# Mutating a minibinder against an archaeal arginine decarboxylase proenzyme

The target is an arginine decarboxylase proenzyme from Archaea, or possibly one domain of it. Its binding site combines a proline-containing loop near the N-terminus with a strand near the C-terminus.

Target sequence: MLQQQESPIPRLGVGEEGVVGRHVFGEVWGVNDKLLQDDEYLKNLVIKAAEVANMHLVDVKVWRFGGGDKGGVSVIALVLESHIAIHTWPAYNYATIDVYTCGEHSRPWDAYDYIIKQLNPKTFTKTIVDRSSK

Starting minibinder, 83 residues: GVRYVDIFFERDPDGNAEATATFLDEDRNELGTYDIEGDTADEVVQELLDRYLPNFYIKTMLEIVFKDDNGTVTEMHLEVVRQ

Backbone model:
Amino acid sequence: MLQQQESPIPRLGVGEEGVVGRHVFGEVWGVNDKLLQDDEYLKNLVIKAAEVANMHLVDVKVWRFGGGDKGGVSVIALVLESHIAIHTWPAYNYATIDVYTCGEHSRPWDAYDYIIKQLNPKTFTKTIVDRSSK
Amino acid sequence: GVRYVDIFFERDPDGNAEATATFLDEDRNELGTYDIEGDTADEVVQELLDRYLPNFYIKTMLEIVFKDDNGTVTEMHLEVVRQ
């Protein structure tokens, strides 16, 4: 049973009327490269993150790009509320994460925090931006 | 008026937490620096807004977290707007 959808960040933005937009994104360093190479793991990670955030999965695309030390995995999930994406560069122990929602009910910071917990980076950033129309 | 807040929060392995916040105007001139109470980064932000910026909302928050054996350091950079 989930609690109401109050943001853990106090007073994040003020929307009176219009379109809600909340973007949580960042970078992770010092992540186990075996996780960053595992496309099935990363796919399931994004699917679970959407579930945690009360976001509704529509589709997910996963692909492996490049070769050698520039190769990695990309996962992009389309959700009803917008998207979740992860891009990895295992040779650098590095990844980028994007969680965006237009749904007032969704908790994009929960998805982001879940992904951070699972990847367990040495250093990470987390940027939260109010992108509402008001 | 205040536009930005830069916060430095540390938690050591013994559970001690310290936070300082520097308030800045739109040109990033310093308006003041204050010690803020809180056991977590979220609590520090809540206390800061309640005590010093009761009519402000967060437009943007960047959080940078460093973790090691000696504890956690969190830098937070807020852009705030008045309602």

All structures and binding effects described here come from computation, not measurement.

At the start, the binder's fourth strand pairs with the target strand: binder Lys59, Met61, Glu63 and Val65 form backbone hydrogen bonds with target Asp130, Ile128, Lys126 and Phe124, respectively. The binder's first helix and the loop after it meet the target loop around Pro10 and Arg11.

## Trial 1: L62D and V65R

What happens when two charged residues enter the binder's fourth strand?

Prediction: With L62D and V65R, the design ranks worse than the start. Binder Leu62 only grazes target Thr125 through Thr127, while Val65 rests against target Phe124. The variant cannot be placed reliably, so its contacts are unknown. Charges may suit this strand poorly, but neither mutation can be blamed alone.

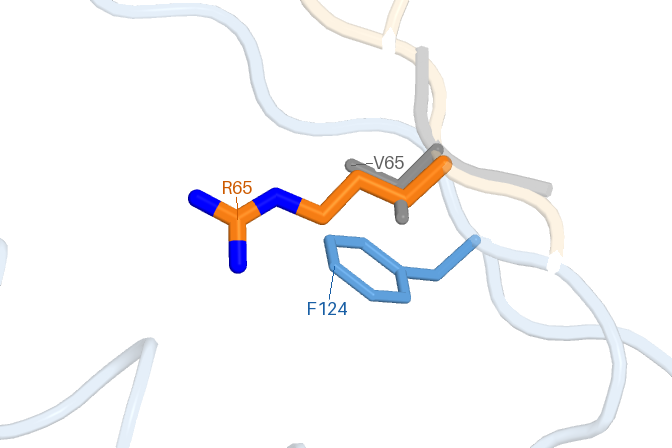
V65R beside target Phe124, with the old side chain in gray, the new one in orange and the target in blue. The close-ups each come from a single predicted structure, whose polar contacts are dashed; the text follows the consensus of the predictions, so the two can differ.

## Trial 2: F56D and L62H

How does the binder fare with aspartate in its loop and histidine in its fourth strand?

Prediction: F56D and L62H together are predicted to boost binding, and both are carried forward. Binder His62 lies against target Thr125 and hydrogen-bonds to Thr127, which leucine only brushes. A ring with polar nitrogens plausibly suits these threonines. Binder Asp56 gives up the faint contact of Phe56 with target Arg11, and binder Leu49 and Leu53 also lose hold of that arginine. The two mutations' shares cannot be separated.

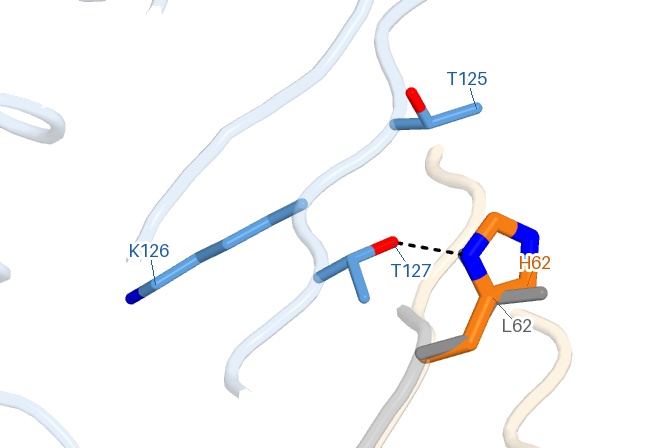
L62H with target Thr125, Lys126 and Thr127.

## Trial 3: Q46E

Does a negative charge at binder helix position 46 matter?

Prediction: Q46E leaves predicted binding about level with the best design so far and is not kept. Binder Gln46 skims target Ser7, Pro8 and Ile9, while the similarly sized glutamate settles against Pro8. That closer contact brings no evident advantage.

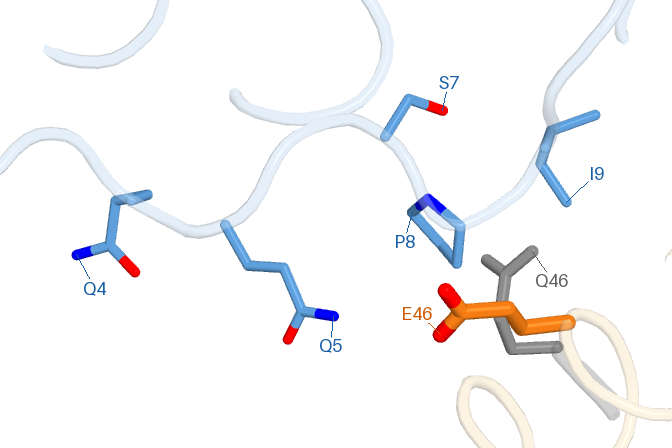
Q46E near target Ser7, Pro8 and Ile9.

## Trial 4: D42M, E47N and N55W

What follows from replacing two acids in the binder's helix and adding a loop tryptophan?

Prediction: Predicted affinity decreases with D42M, E47N and N55W. Binder position 42 trades a glancing contact with target Pro8 for methionine packing against Asp113, perhaps a poor match of nonpolar and charged groups. Binder position 47 still has no lasting contact, and Trp55 hardly reaches target Arg11. New contacts from binder Thr60 to target Val129 and binder Gln83 to target Asp130 do not compensate.

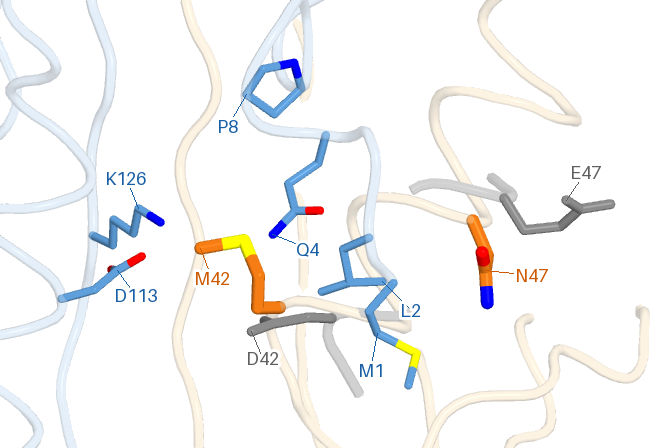
D42M and E47N, with target residues including Pro8, Asp113 and Lys126.

## Trial 5: Q46N, E63V and V65M

How does a shorter amide in the helix combine with two strand substitutions?

Prediction: The Q46N, E63V and V65M variant ranks far worse than the best design so far. Both strand positions keep their backbone hydrogen bonds, and binder Met65 still meets target Phe124. Binder Val63, however, loses the packing of Glu63 against target Lys126, along with a charge that may complement the lysine. Binder position 46 remains marginal, just reaching target Ile9. Any of the three could contribute.

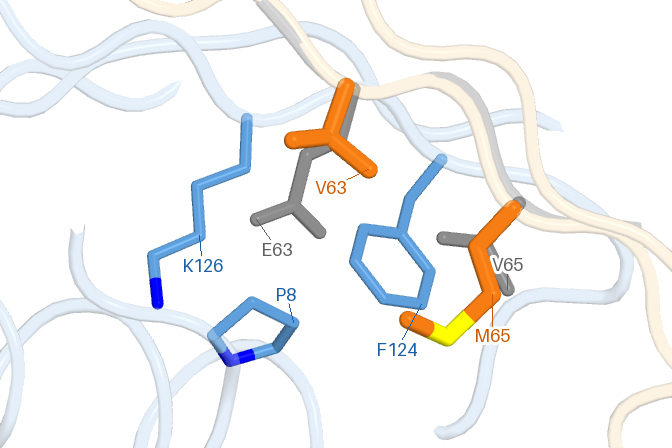
V65M and E63V with target Pro8, Phe124 and Lys126.

## Trial 6: Y57L

What does leucine do in place of the binder's loop tyrosine?

Prediction: Y57L makes predicted binding stronger and joins F56D and L62H in the best design so far. Binder Tyr57 leans on target Leu12, whereas Leu57 lies against Arg11, possibly fitting the hydrocarbon stretch of that side chain. Elsewhere, binder Gln83 gains a hydrogen bond to target Asp130, and binder Asp42 comes near the similarly charged target Asp113.

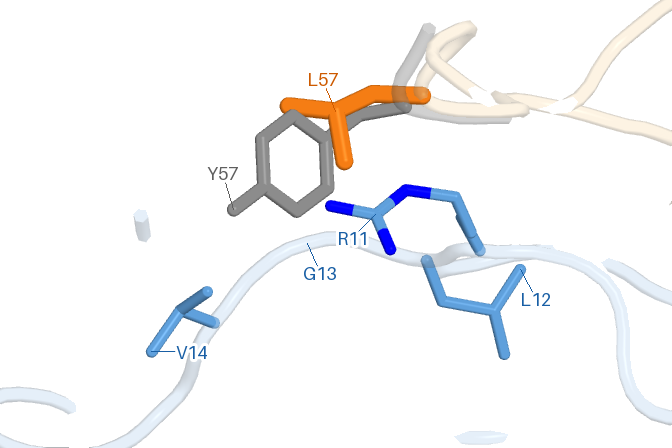
Y57L with target Arg11, Leu12, Gly13 and Val14.

## Trial 7: T60V and M61F

Do valine and phenylalanine at neighboring strand positions make a difference?

Prediction: With T60V and M61F, the rank is essentially unchanged, so the best design so far stands. Binder Val60 contacts target Val129 as threonine does. Binder Phe61 retains methionine's contact with target Pro10 and its backbone bond to Ile128, and adds packing against Ile128. The like-charge encounter of binder Asp42 with target Asp113 disappears, yet these changes yield no net gain.

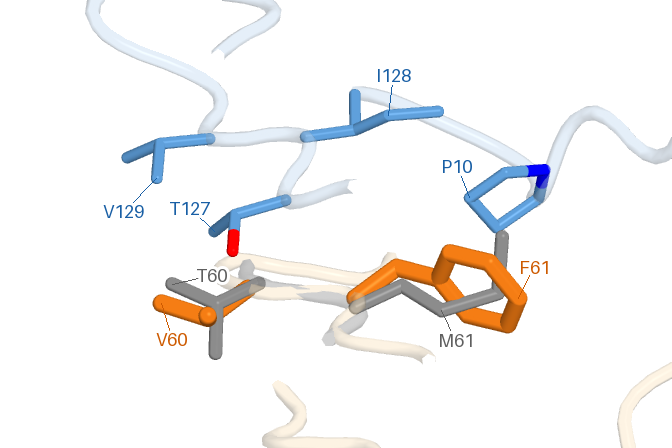
M61F and T60V with target Pro10, Thr127, Ile128 and Val129.

## Trial 8: D56S

What if the binder's loop aspartate becomes serine?

Prediction: D56S is predicted to diminish binding greatly. Both residues scarcely reach target Arg11, so direct contact does not explain the loss. Binder Val45 and Gln46 leave target Pro8, with Gln46 moving onto Pro10, and binder Leu49 meets target Arg11. Aspartate may help set the loop's shape or attract the arginine from a distance.

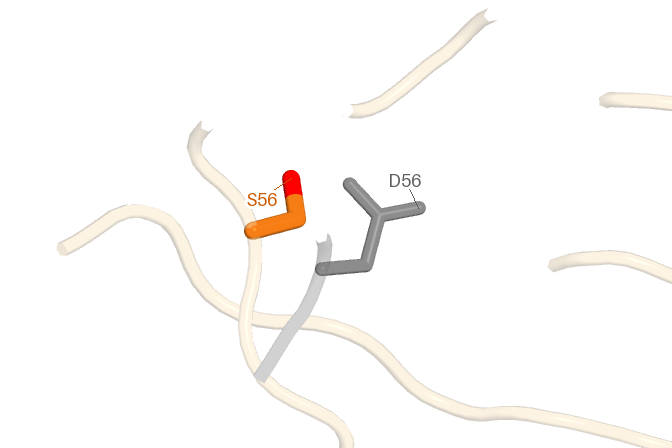
D56S, with no target residue near enough to be drawn.

## Trial 9: V65Y

How does an aromatic ring fare opposite target Phe124?

Prediction: V65Y is inferior by the score to the best design so far. Binder Tyr65 preserves valine's backbone bond and packing with target Phe124, and binder Lys67 gains hydrogen bonds to target Asn120 and Pro121. But binder Asp42, Met61 and Ile64 lose their packing against target Pro8, Pro10 and Thr123, respectively. The larger ring may disturb how the whole binder sits.

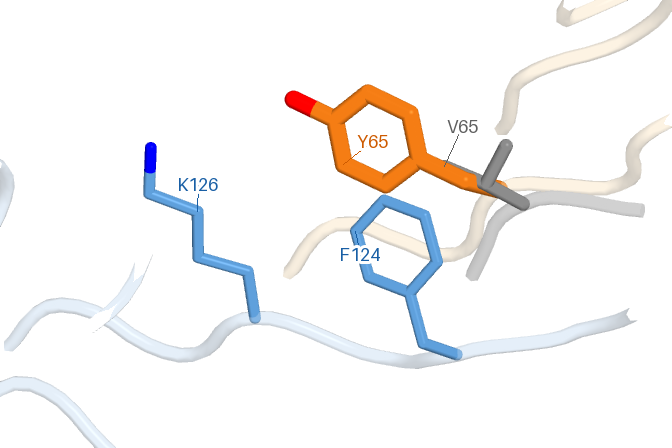
V65Y with target Phe124 and Lys126.

## Trial 10: L57E, V65F and F66S

What comes of a loop glutamate combined with moving a phenylalanine one place along the strand?

Prediction: Predicted binding is far weaker with L57E, V65F and F66S. Binder Leu57, Val65 and Phe66 normally lie against target Arg11, Phe124 and Thr123, respectively, but no dependable arrangement emerges for the variant. Making two nonpolar contacts polar while enlarging the third may disrupt too much packing at once.

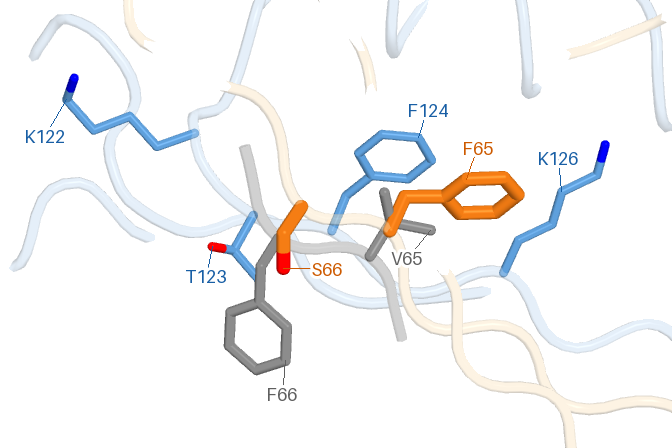
V65F and F66S with target Lys122, Thr123, Phe124 and Lys126.

## Trial 11: D42L, K59A and E63D

How does the design respond when three charged interface residues change?

Prediction: D42L, K59A and E63D sharply decrease predicted affinity, and the binder's placement becomes uncertain. Beforehand, binder Asp42 touches target Pro8, Lys59 hydrogen-bonds to the backbone of target Asp130, and Glu63 lies along target Lys126. Alanine cannot offer a side-chain hydrogen bond and aspartate has less reach than glutamate, though neither explanation is tested alone.

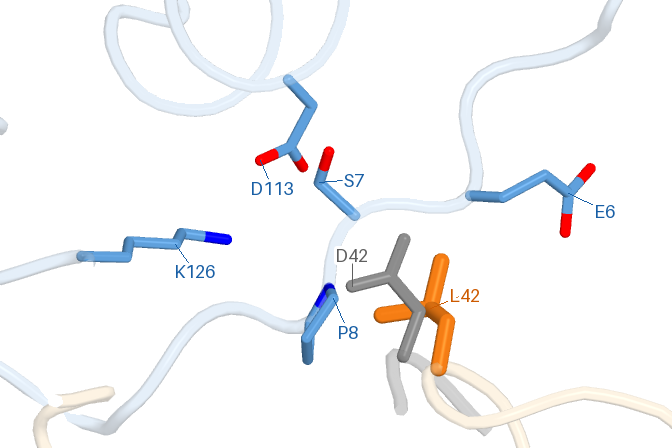
D42L laid onto the earlier design's pose, with target residues including Pro8, Asp113 and Lys126.

## Trial 12: Q46A, V65Q and F66D

What is the effect of alanine in the helix and two polar residues late in the strand?

Prediction: The design with Q46A, V65Q and F66D ranks far worse. Binder Ala46 retains little of glutamine's contact with target Pro8, while Gln65 still pairs and packs with target Phe124. Binder Asp66 hydrogen-bonds to target Thr123, but the packing of Phe66 and Ile64 on that threonine is gone. Binder Lys67 also gains a backbone bond to target Lys122, suggesting that added hydrogen bonds do not replace nonpolar contact here.

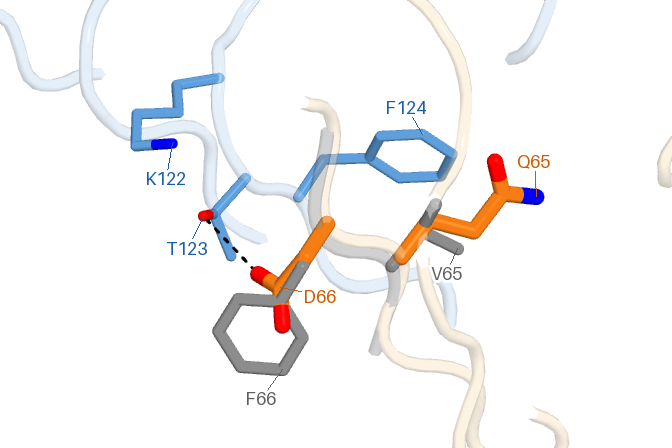
V65Q and F66D with target Lys122, Thr123 and Phe124.

## Trial 13: N55Y, I58N and D69W

What happens when the binder's loops receive two aromatic residues and an asparagine?

Prediction: N55Y, I58N and D69W make predicted binding much weaker, leaving no trustworthy model of the complex. In the best design so far, binder Ile58 sits against target Pro10 and pairs with the Arg11 backbone, while binder Asp69 forms a salt bridge with target Lys122. Losing the nonpolar side chain or the charge could matter. Binder Asn55 has only a faint contact with target Arg11 to lose.

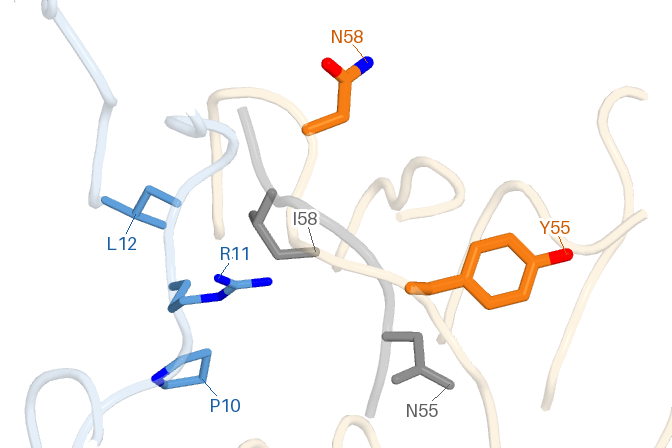
I58N and N55Y with target Pro10, Arg11 and Leu12.

## Trial 14: I58D

What does aspartate alone do at binder loop position 58?

Prediction: I58D is far inferior by the score. Isoleucine's contacts with target Pro10 and Arg11 give way to a slight touch on Asp130. The binder shifts, and its Asp42 and Val45 come away from target Pro8. A nonpolar side chain here probably anchors the binder to the target loop.

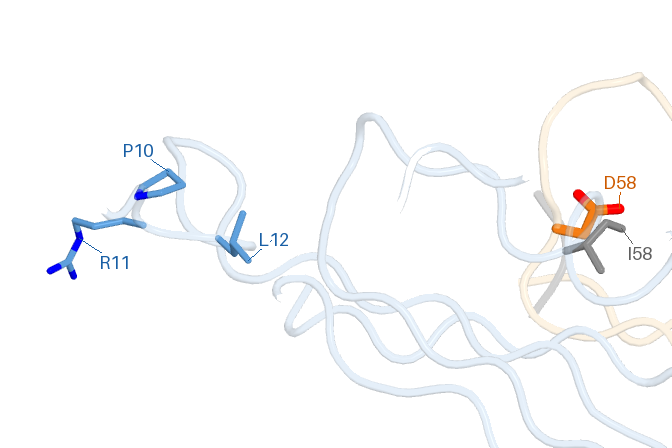
I58D with target Pro10, Arg11 and Leu12.

## Trial 15: T20V and M61F

How does phenylalanine at binder position 61 fare alongside a valine in the second strand?

Prediction: Predicted affinity holds about steady with T20V and M61F, and the pair is not adopted. Binder position 20 has no persistent target contact with either residue. Binder Phe61 again adds packing against target Ile128 while keeping methionine's contacts, without a clear benefit.

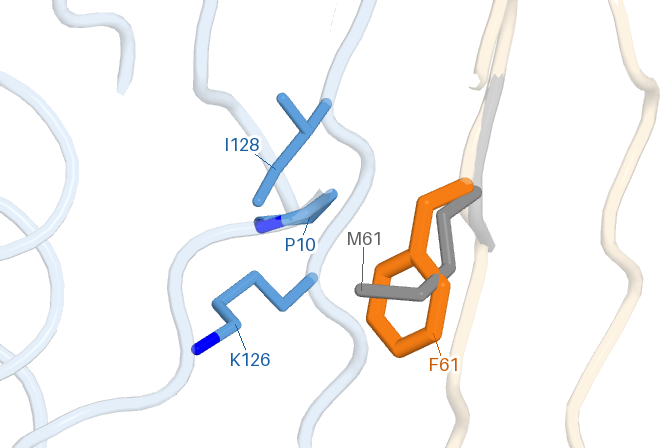
M61F with target Pro10, Lys126 and Ile128.

## Trial 16: F23L, T60V and M61F

What if the mutations of trial 7 come with a leucine in the second strand?

Prediction: The F23L, T60V and M61F variant ranks better, and all three enter the best design so far. The contact changes repeat trial 7: binder Val60 stays on target Val129, Phe61 adds packing with target Ile128, and Asp42 is no longer close to target Asp113. Only F23L separates the two variants, so it makes the difference in this combination. Neither residue at binder position 23 steadily touches the target, which suggests an indirect effect, perhaps through the binder's own fold.

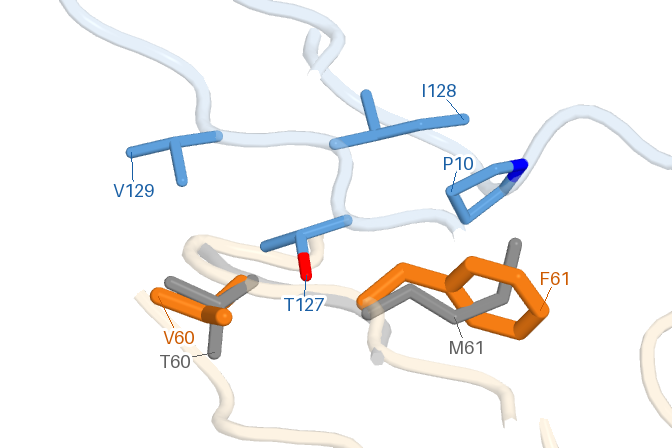
M61F and T60V alongside target Pro10, Thr127, Ile128 and Val129.

## Trial 17: E43R and V65M

How does a charge reversal in the helix combine with methionine in the strand?

Prediction: E43R and V65M are predicted to diminish binding severely. Binder position 43 makes no stable target contact before or after. Binder Met65 keeps valine's interactions with target Phe124, and Lys67 gains a hydrogen bond to target Asn120. The contacts do not explain the loss, although V65M also accompanies the large drop in trial 5.

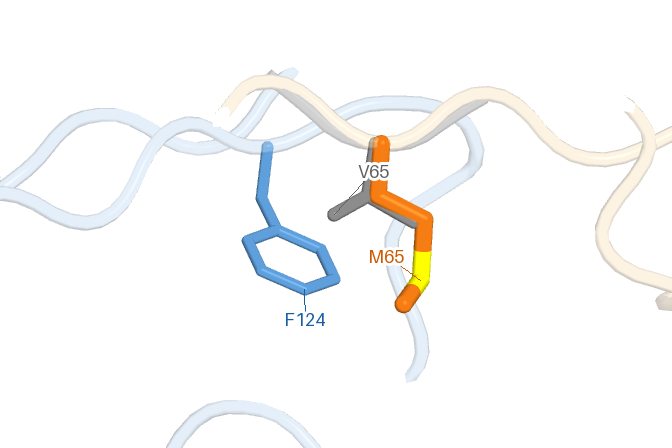
V65M beside target Phe124.

## Trial 18: D42R and D56P

What results from replacing two binder aspartates with arginine and proline?

Prediction: With D42R and D56P, the design ranks worse than the best design so far. Binder Arg42 leaves target Pro8, hydrogen-bonds to the Gln5 and Glu6 backbone, and lies against Glu6 and Ser7, while binder Leu49 takes up contact with Pro8. Binder Pro56, like aspartate, only brushes target Arg11, but binder Pro54 loses its backbone bond to that arginine. The new proline may constrain the loop, though its effect is not isolated.

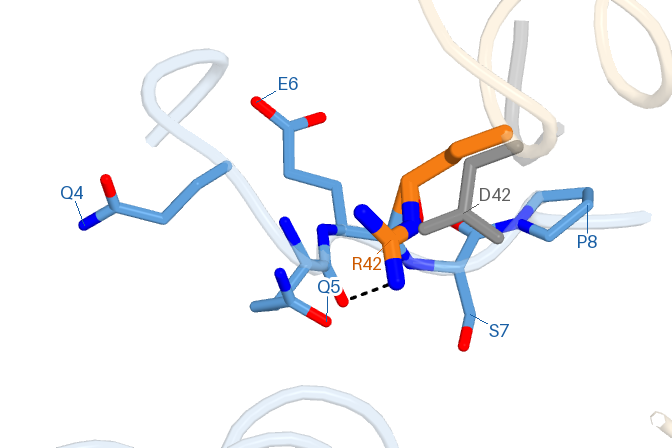
D42R with target Gln4, Gln5, Glu6, Ser7 and Pro8.

## The final design: F23L, F56D, Y57L, T60V, M61F and L62H

The overall best is the design from trial 16. It ranks far better than the start, and its interface is predicted with confidence.

Final sequence: GVRYVDIFFERDPDGNAEATATLLDEDRNELGTYDIEGDTADEVVQELLDRYLPNDLIKVFHEIVFKDDNGTVTEMHLEVVRQ

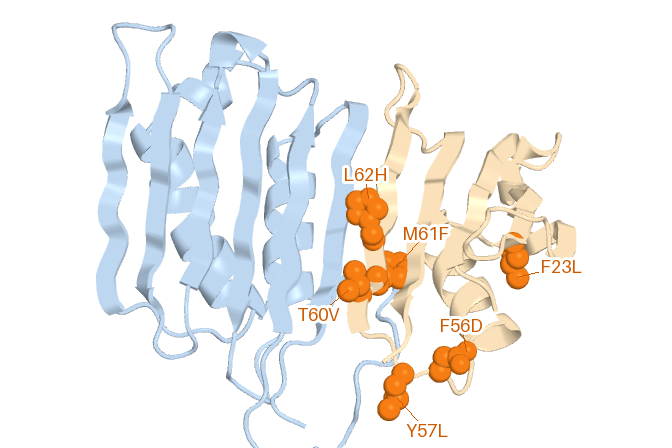
The final complex, with the target in pale blue, the binder in pale orange and side chains that differ from the start as orange spheres.

## What does this target want from a binder?

The predictions favor a binder strand whose backbone, at positions 59, 61, 63, 65 and 67, pairs with the target from Asp130 to Lys122. Its side chains match their neighbors: nonpolar Val60 and Phe61 at target Val129 and Ile128, hydrogen-bonding His62 at target Thr127, and long, acidic Glu63 along target Lys126. Nonpolar Ile64 and Phe66 cover target Thr123, and compact Val65 meets target Phe124.

At the target loop, the predictions favor nonpolar binder Ile58 against Pro10 and binder Leu57 against Arg11, with the helix resting on Pro8. They also favor binder Asp56 and, alongside Val60 and Phe61, Leu23, although those two have little or no direct contact.

They argue against polar residues at binder position 58, against giving up Asp56, and against enlarging Val65. Every variant replacing that valine ranks worse, though only tyrosine is tested alone. Several lower-ranked variants gain hydrogen bonds, so the predictions favor preserving the packing at both the target's strand and its loop over adding contacts at the edges.